# Reading a minibinder interface on an acyl-CoA dehydrogenase domain

A lone tryptophan stands out among the helices of this site, which belongs to an acyl-CoA dehydrogenase C-terminal domain-containing protein from Acinetobacter baumannii. Facing it is a 78-residue, three-helix minibinder.

Target: QSNEVLKPYLEKLAELKQQWLSLTKSIADKAKHSPEEIGAASVDYLYFSSYVVFAYLCARMAQVAHEKLESGTQEEAFYKAKLTTAKFFYQKLLHRTQSHAASIESGAESVMELDQDAFAF

Starting binder: MEFDFEPFEKFAKIIEELDEESQEKFAKKFKKVYPDFKKIAFNLFPDDPPDDEIYDEIEDVFSSGYDFADRILEKAKQ

Structure prediction before any mutation:
Amino acid sequence: QSNEVLKPYLEKLAELKQQWLSLTKSIADKAKHSPEEIGAASVDYLYFSSYVVFAYLCARMAQVAHEKLESGTQEEAFYKAKLTTAKFFYQKLLHRTQSHAASIESGAESVMELDQDAFAF
Amino acid sequence: MEFDFEPFEKFAKIIEELDEESQEKFAKKFKKVYPDFKKIAFNLFPDDPPDDEIYDEIEDVFSSGYDFADRILEKAKQ
């Protein structure tokens, strides 16, 4: 049994899923008081969500490829390419989630504070 | 390894409760960025997937995203 290929992926997915839940709850809570929170966060939230989904699918792809290579296959180059693709995504692309998460967490609150002061409500 | 869309489903409910103008703005943003996500997915998961279940799941994810955007845009036209 070799989950060493998948272990770092599964650990990162768990981390991202917790972030995803936290970001979603934060937006939902703030939207109850200020509907503008949705507009400020929407594009970054969509990107964050998409990258989490891609991370999951890449981990599933890596799991299948690893299993095929372990059990023997005539398509070794195909499955090794799938492992390389998943590794590339986790090492190079997935870091984009942290920029999106930071933008979601900070931008909407500061915009609402400025608007309240500026309009003298 | 199971995948849970609950966070996105909660977000979608928030969008559906917005006024018509806000829903339309979101749906237009979603439609503009969705092709980018689809292109990334095709580069990551090209034809001949190693498992039919994964291929079907990829298709379901992208179909569901487009269906959501279309529903919001249709509401906004009313």

Nobody has measured binding here, so every structure and outcome is a computed prediction. All mutations are in the binder, and each mutant is compared with its parent, the best design up to that point.

## Helix 1 and the middle of helix 2

Due to phenylalanine 11 to glutamate and isoleucine 15 to valine, the predicted interaction is badly undermined. Both sit in helix 1. Binder Phe11 rests against target Tyr45, whereas the glutamate lies by target Trp20 and Thr24 and forms a salt bridge with Lys17. Position 15 makes only glancing contact either way. The binder shifts, pulling its Phe3 off target Trp20 and Val52, so the new charge pair seems poor compensation for the lost packing.

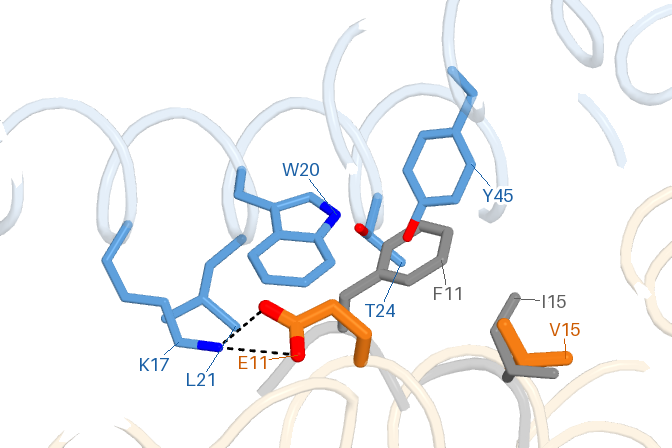
Phenylalanine 11 to glutamate and isoleucine 15 to valine, old side chains gray and new orange, with target Lys17, Trp20, Thr24 and Tyr45 in blue. The close-ups each come from a single predicted structure, whose polar contacts are dashed; some don't hold up in repeat predictions, and the text doesn't count them.

Versus the parent, phenylalanine 11 to valine with phenylalanine 37 to lysine is predicted to bind far worse. In helix 2, binder Phe37 normally covers target Leu46, Tyr47 and Ser50. The mutant cannot be placed reliably, but removing both rings and bringing a charge to a largely nonpolar patch is a plausible cause.

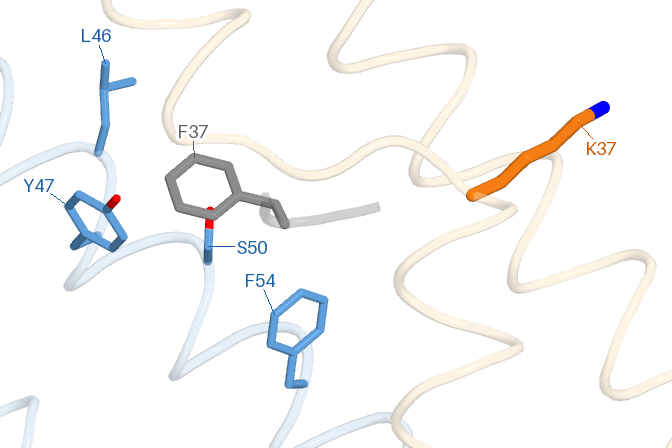
Phenylalanine 37 to lysine beside target Leu46, Tyr47, Ser50 and Phe54.

The way I see it, phenylalanine 11 to leucine, alanine 41 to serine and leucine 44 to phenylalanine add up to a large loss for predicted binding. The parent's Ala41 and Leu44 meet target Phe54, with the leucine also reaching Cys58 and Phe89. Extra polarity or bulk may fit badly there, though without a trustworthy pose I cannot assign blame.

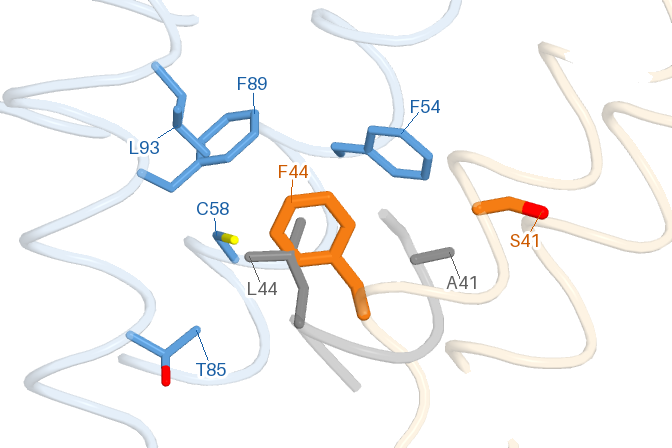
Leucine 44 to phenylalanine and alanine 41 to serine near target Phe54, Cys58 and Phe89.

## The N-terminal loop and nearby helices

Due to methionine 1 to serine and valine 33 to lysine, the modelled interaction is weakened. Binder Met1 nestles among target Leu10, Tyr56, Ala59 and Arg60, while the short serine just grazes Tyr56. Position 33 moves from target Tyr47 to Val43, which binder Lys29 stops touching. Either loss of hydrophobic cover could matter.

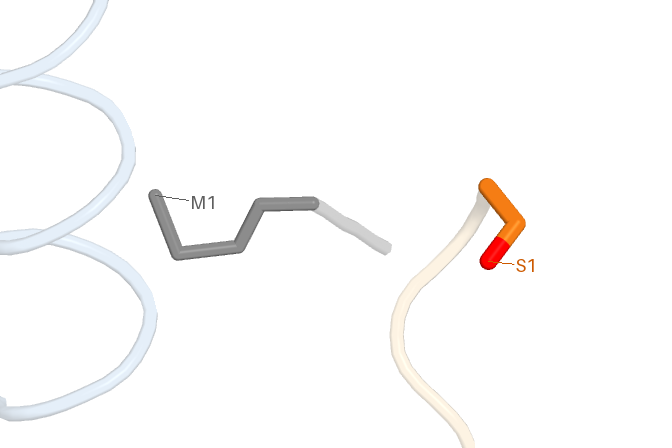
Methionine 1 to serine, with no target residue near enough to draw.

Against the parent, methionine 1 to glutamine, phenylalanine 37 to lysine and glutamate 57 to aspartate give weaker computed binding. Neither the glutamine nor the lysine finds a lasting partner. The aspartate, in helix 3, keeps the salt bridge to target Arg60 and touches Leu57, but drops the hydrogen bond to Tyr56. The pose also shifts, breaking the hydrogen bond between binder Asp36 and target Tyr47.

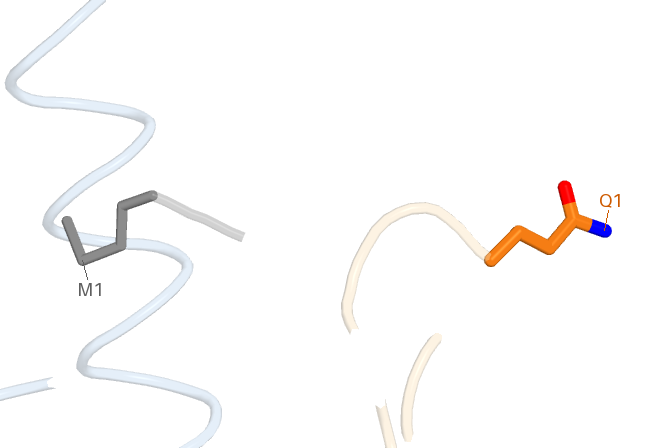
Methionine 1 to glutamine, with no target residue in drawing range.

I read aspartate 4 to isoleucine, phenylalanine 8 to tyrosine and phenylalanine 11 to glutamate as a loss for predicted binding. Position 4 gives up its faint contacts. The ring at position 8 stays on target Trp20 but trades Leu46 and Ser49 for Val53, and the glutamate again pairs with target Lys17. As the binder moves, its Met1 leaves target Leu10, Tyr56 and Ala59. Both glutamate 11 mutants shift, suggesting that this charge draws helix 1 out of place.

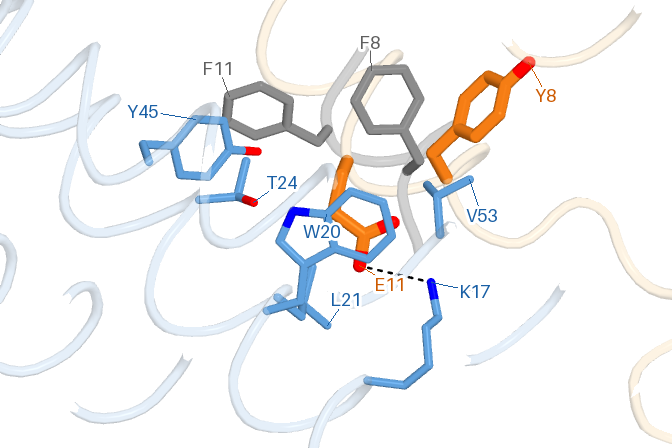
Phenylalanine 8 to tyrosine and phenylalanine 11 to glutamate among target Lys17, Trp20, Tyr45 and Val53.

## Around target Tyr47, Tyr45 and Trp20

Due to phenylalanine 37 to leucine and glutamate 53 to isoleucine, the predicted interaction is reinforced, and this mutant becomes the parent. The leucine keeps target Tyr47 and Ser50 while releasing Leu46. Loop position 53, previously unengaged, now skims target Arg60, and binder Phe11 picks up target Ile27. A smaller hydrophobe may seat helix 2 more comfortably, but neither mutation is tested alone.

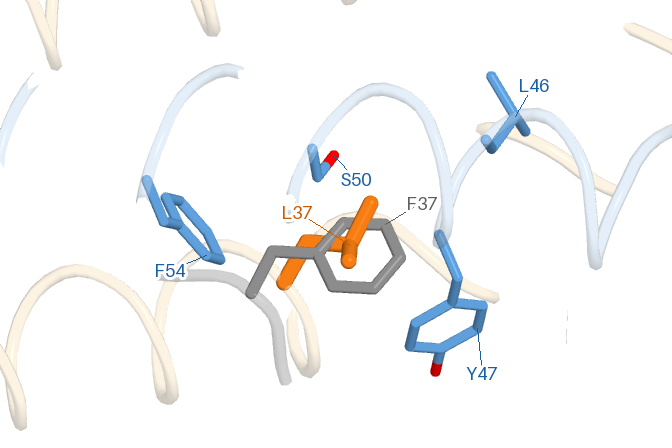
Phenylalanine 37 to leucine against target Leu46, Tyr47, Ser50 and Phe54.

Versus this new parent, phenylalanine 5 to leucine, leucine 37 to aspartate and aspartate 47 to lysine yield far poorer predicted binding, and no dependable pose emerges. Loop positions 5 and 47 have little or no contact to lose. I therefore suspect position 37, where a carboxylate would have to shed water to lie against target Tyr47 and Ser50.

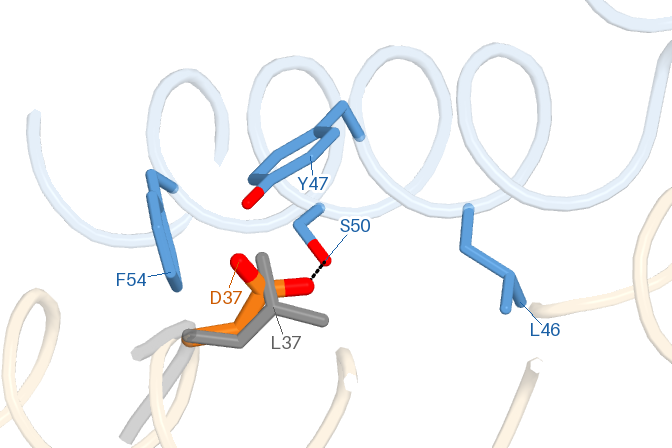
Leucine 37 to aspartate near target Leu46, Tyr47, Ser50 and Phe54.

To my eye, phenylalanine 11 to serine, alanine 41 to glutamine and proline 49 to leucine are a setback for modelled binding. The serine hydrogen-bonds to target Thr24 and Tyr45, replacing a ring that spans Ile27, Ser42 and Tyr45. The glutamine stays on target Phe54, and the leucine reaches Lys82. Binder Pro7 loses its backbone hydrogen bond to target Tyr45. Again, polar contacts at position 11 appear not to make up for the ring.

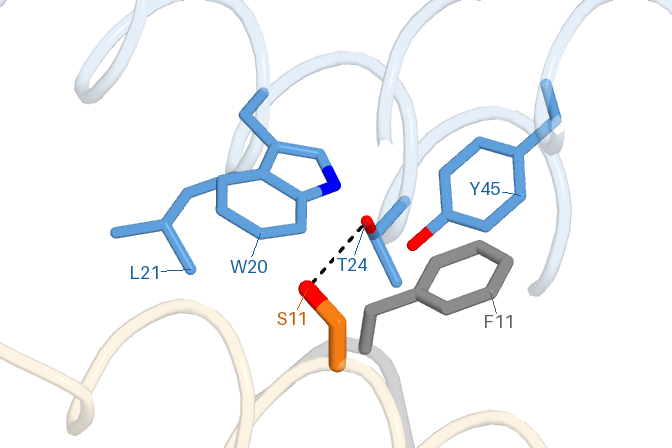
Phenylalanine 11 to serine beside target Trp20, Leu21, Thr24 and Tyr45.

With phenylalanine 8 to leucine and valine 61 to isoleucine, the computed interaction is strengthened, and both carry forward. Position 8 leans on target Trp20 before and after, while position 61, in helix 3, actually loosens its contact with target Val53. The contacts do not explain this gain.

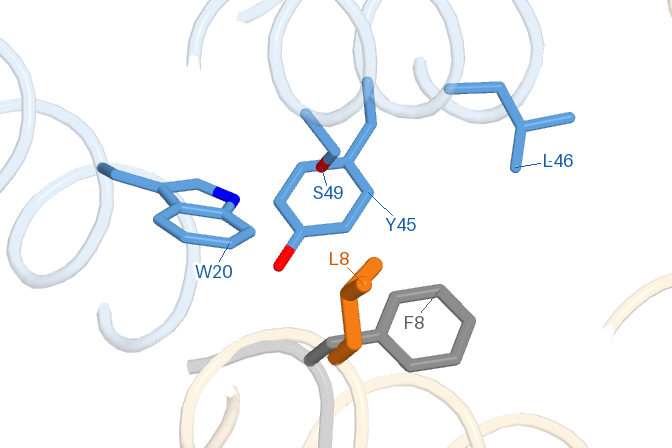
Phenylalanine 8 to leucine near target Trp20, Tyr45, Leu46 and Ser49.

## The flanking loops

Compared with the parent, alanine 41 to glutamate plus phenylalanine 45 to valine is expected to bind far worse. Just past helix 2, binder Phe45 lies across target Leu57, Cys58 and Met61, and valine holds none of them. The glutamate still meets target Phe54, but puts a charge against that ring. Both changes look costly on such an oily surface.

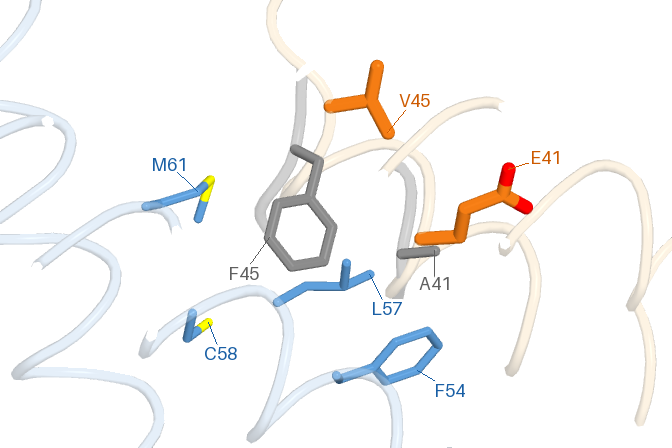
Phenylalanine 45 to valine and alanine 41 to glutamate facing target Phe54, Leu57, Cys58 and Met61.

As I see it, aspartate 4 to phenylalanine, isoleucine 15 to asparagine and serine 22 to tyrosine are a heavy loss for predicted binding. Where the aspartate only brushes target Trp20, the new ring engages it along with Leu13, Lys17, Val52 and Tyr56. However, binder Phe3 loses target Trp20, and binder Met1 loses target Leu10 and Ala59, so the ring may simply displace its neighbours. Meanwhile the asparagine gives up a light touch on target Ile38, and the tyrosine settles against Pro35 and Glu36.

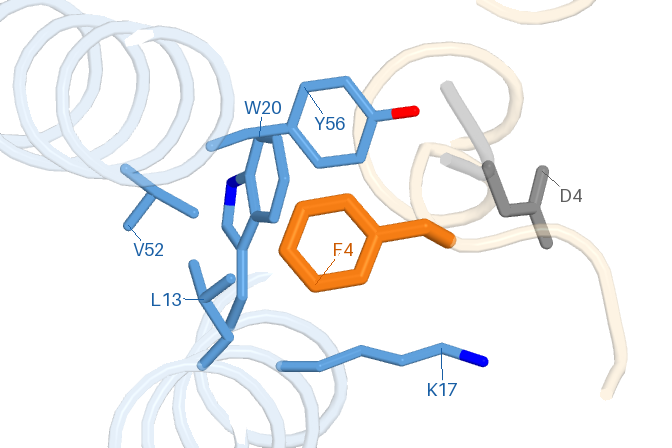
Aspartate 4 to phenylalanine among target Leu13, Lys17, Trp20, Val52 and Tyr56.

Due to proline 49 to leucine, isoleucine 53 to lysine and glutamate 57 to aspartate, the modelled interaction is reinforced, and all three are kept. In this parent the proline touches only target Phe78, while leucine adds Met61, Val64 and Lys82. Position 53 still skims target Arg60, and position 57 retains its salt bridge there. The broader packing is my best guess at the cause, although the same leucine does not rescue the earlier serine 11 mutant.

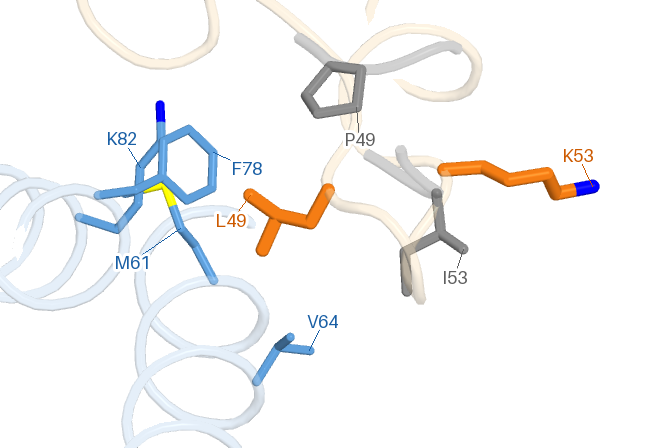
Proline 49 to leucine and isoleucine 53 to lysine, with target Met61, Val64, Phe78 and Lys82.

## Helices 3 and 2 around target Phe54

Versus the parent, isoleucine 58 to valine with aspartate 70 to asparagine is predicted to bind about equally well, so the parent stays. The isoleucine contacts target Phe54 and Leu57, whereas valine only grazes the latter. Position 70 remains off the interface. This bit of helix 3 packing seems dispensable.

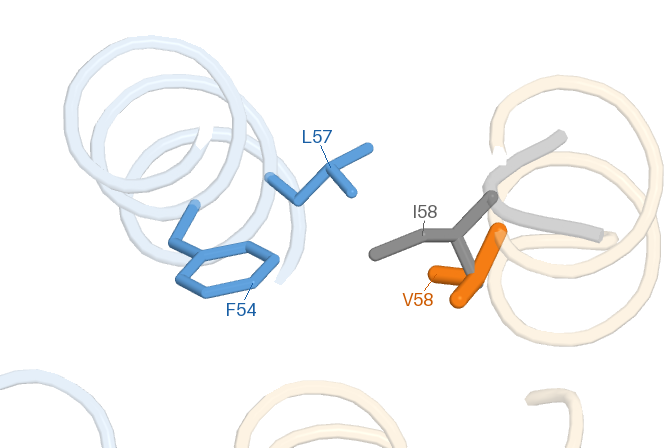
Isoleucine 58 to valine beside target Phe54 and Leu57.

I count lysine 29 to phenylalanine with leucine 37 to asparagine as a major loss for computed binding. Position 29 keeps target Val43, but a phenyl ring cannot donate the lysine's hydrogen bond to the backbone of target Gly39. The asparagine loses target Tyr47 and hardly reaches Ser50 or Phe54. Further along, binder Leu49 slips off target Met61 and Phe78.

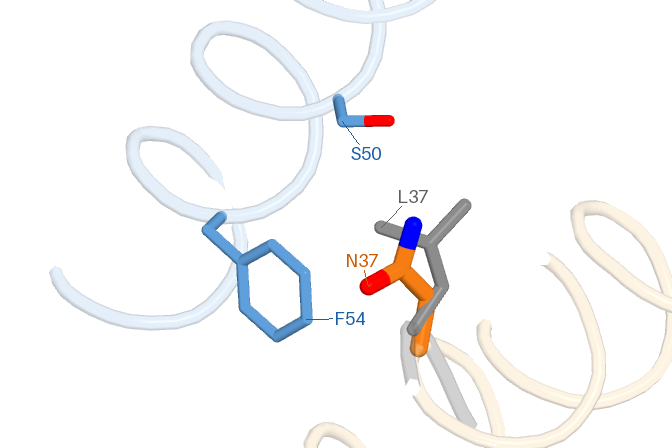
Leucine 37 to asparagine near target Ser50 and Phe54.

Due to leucine 37 to asparagine and lysine 39 to glutamate, the predicted interaction is undermined. This time the asparagine retains target Tyr47 and Ser50, even hydrogen-bonding to the serine, and position 39 has no stable contact either way. Yet binder Phe45 and Ile58 both leave target Phe54. I infer that a nonpolar residue at 37 better supports the surrounding packing.

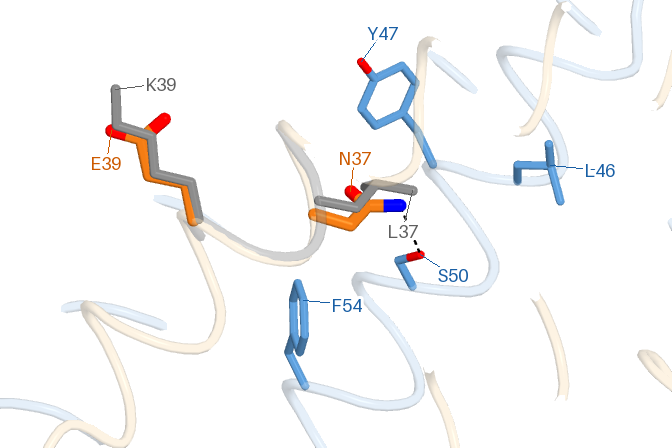
Leucine 37 to asparagine and lysine 39 to glutamate, with target Leu46, Tyr47, Ser50 and Phe54.

## The whole interface

The best design is predicted to bind far better than the start, with a confidently modelled interface. It carries phenylalanine 8 to leucine, phenylalanine 37 to leucine, proline 49 to leucine, glutamate 53 to lysine, glutamate 57 to aspartate and valine 61 to isoleucine.

Final binder: MEFDFEPLEKFAKIIEELDEESQEKFAKKFKKVYPDLKKIAFNLFPDDLPDDKIYDDIEDIFSSGYDFADRILEKAKQ

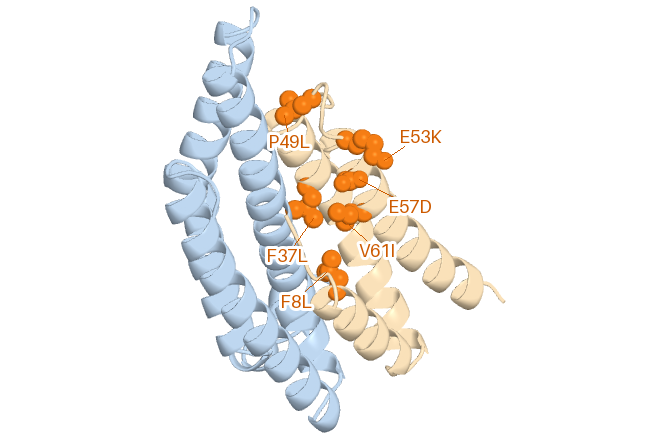
The final complex, target pale blue and binder pale orange, with side chains changed from the start as orange spheres.

The predictions favor a long hydrophobic face. At one end, binder Met1, Phe3 and Leu8 cover the region around target Trp20 and Tyr56, and binder Phe11 meets target Tyr45. In the middle, binder Leu37 suits target Tyr47 and Ser50, while the binder's small Ala41, Leu44 and bulky Phe45 surround target Phe54. Binder Leu49 extends that face to target Phe78. Polar groups fit around the rim: binder Lys29 and Asp36 supply hydrogen bonds, and binder aspartates 47, 51, 52 and 57 pair with target Lys82, Lys68 and Arg60.

With the caveat that every mutant combines several changes, the predictions disfavor replacing the ring at 11, putting polar residues at 37 or 41, shrinking 1 or 45, and crowding the N-terminal loop with another ring. They favor preserving the hydrophobic face over trading part of it for a new hydrogen bond or salt bridge.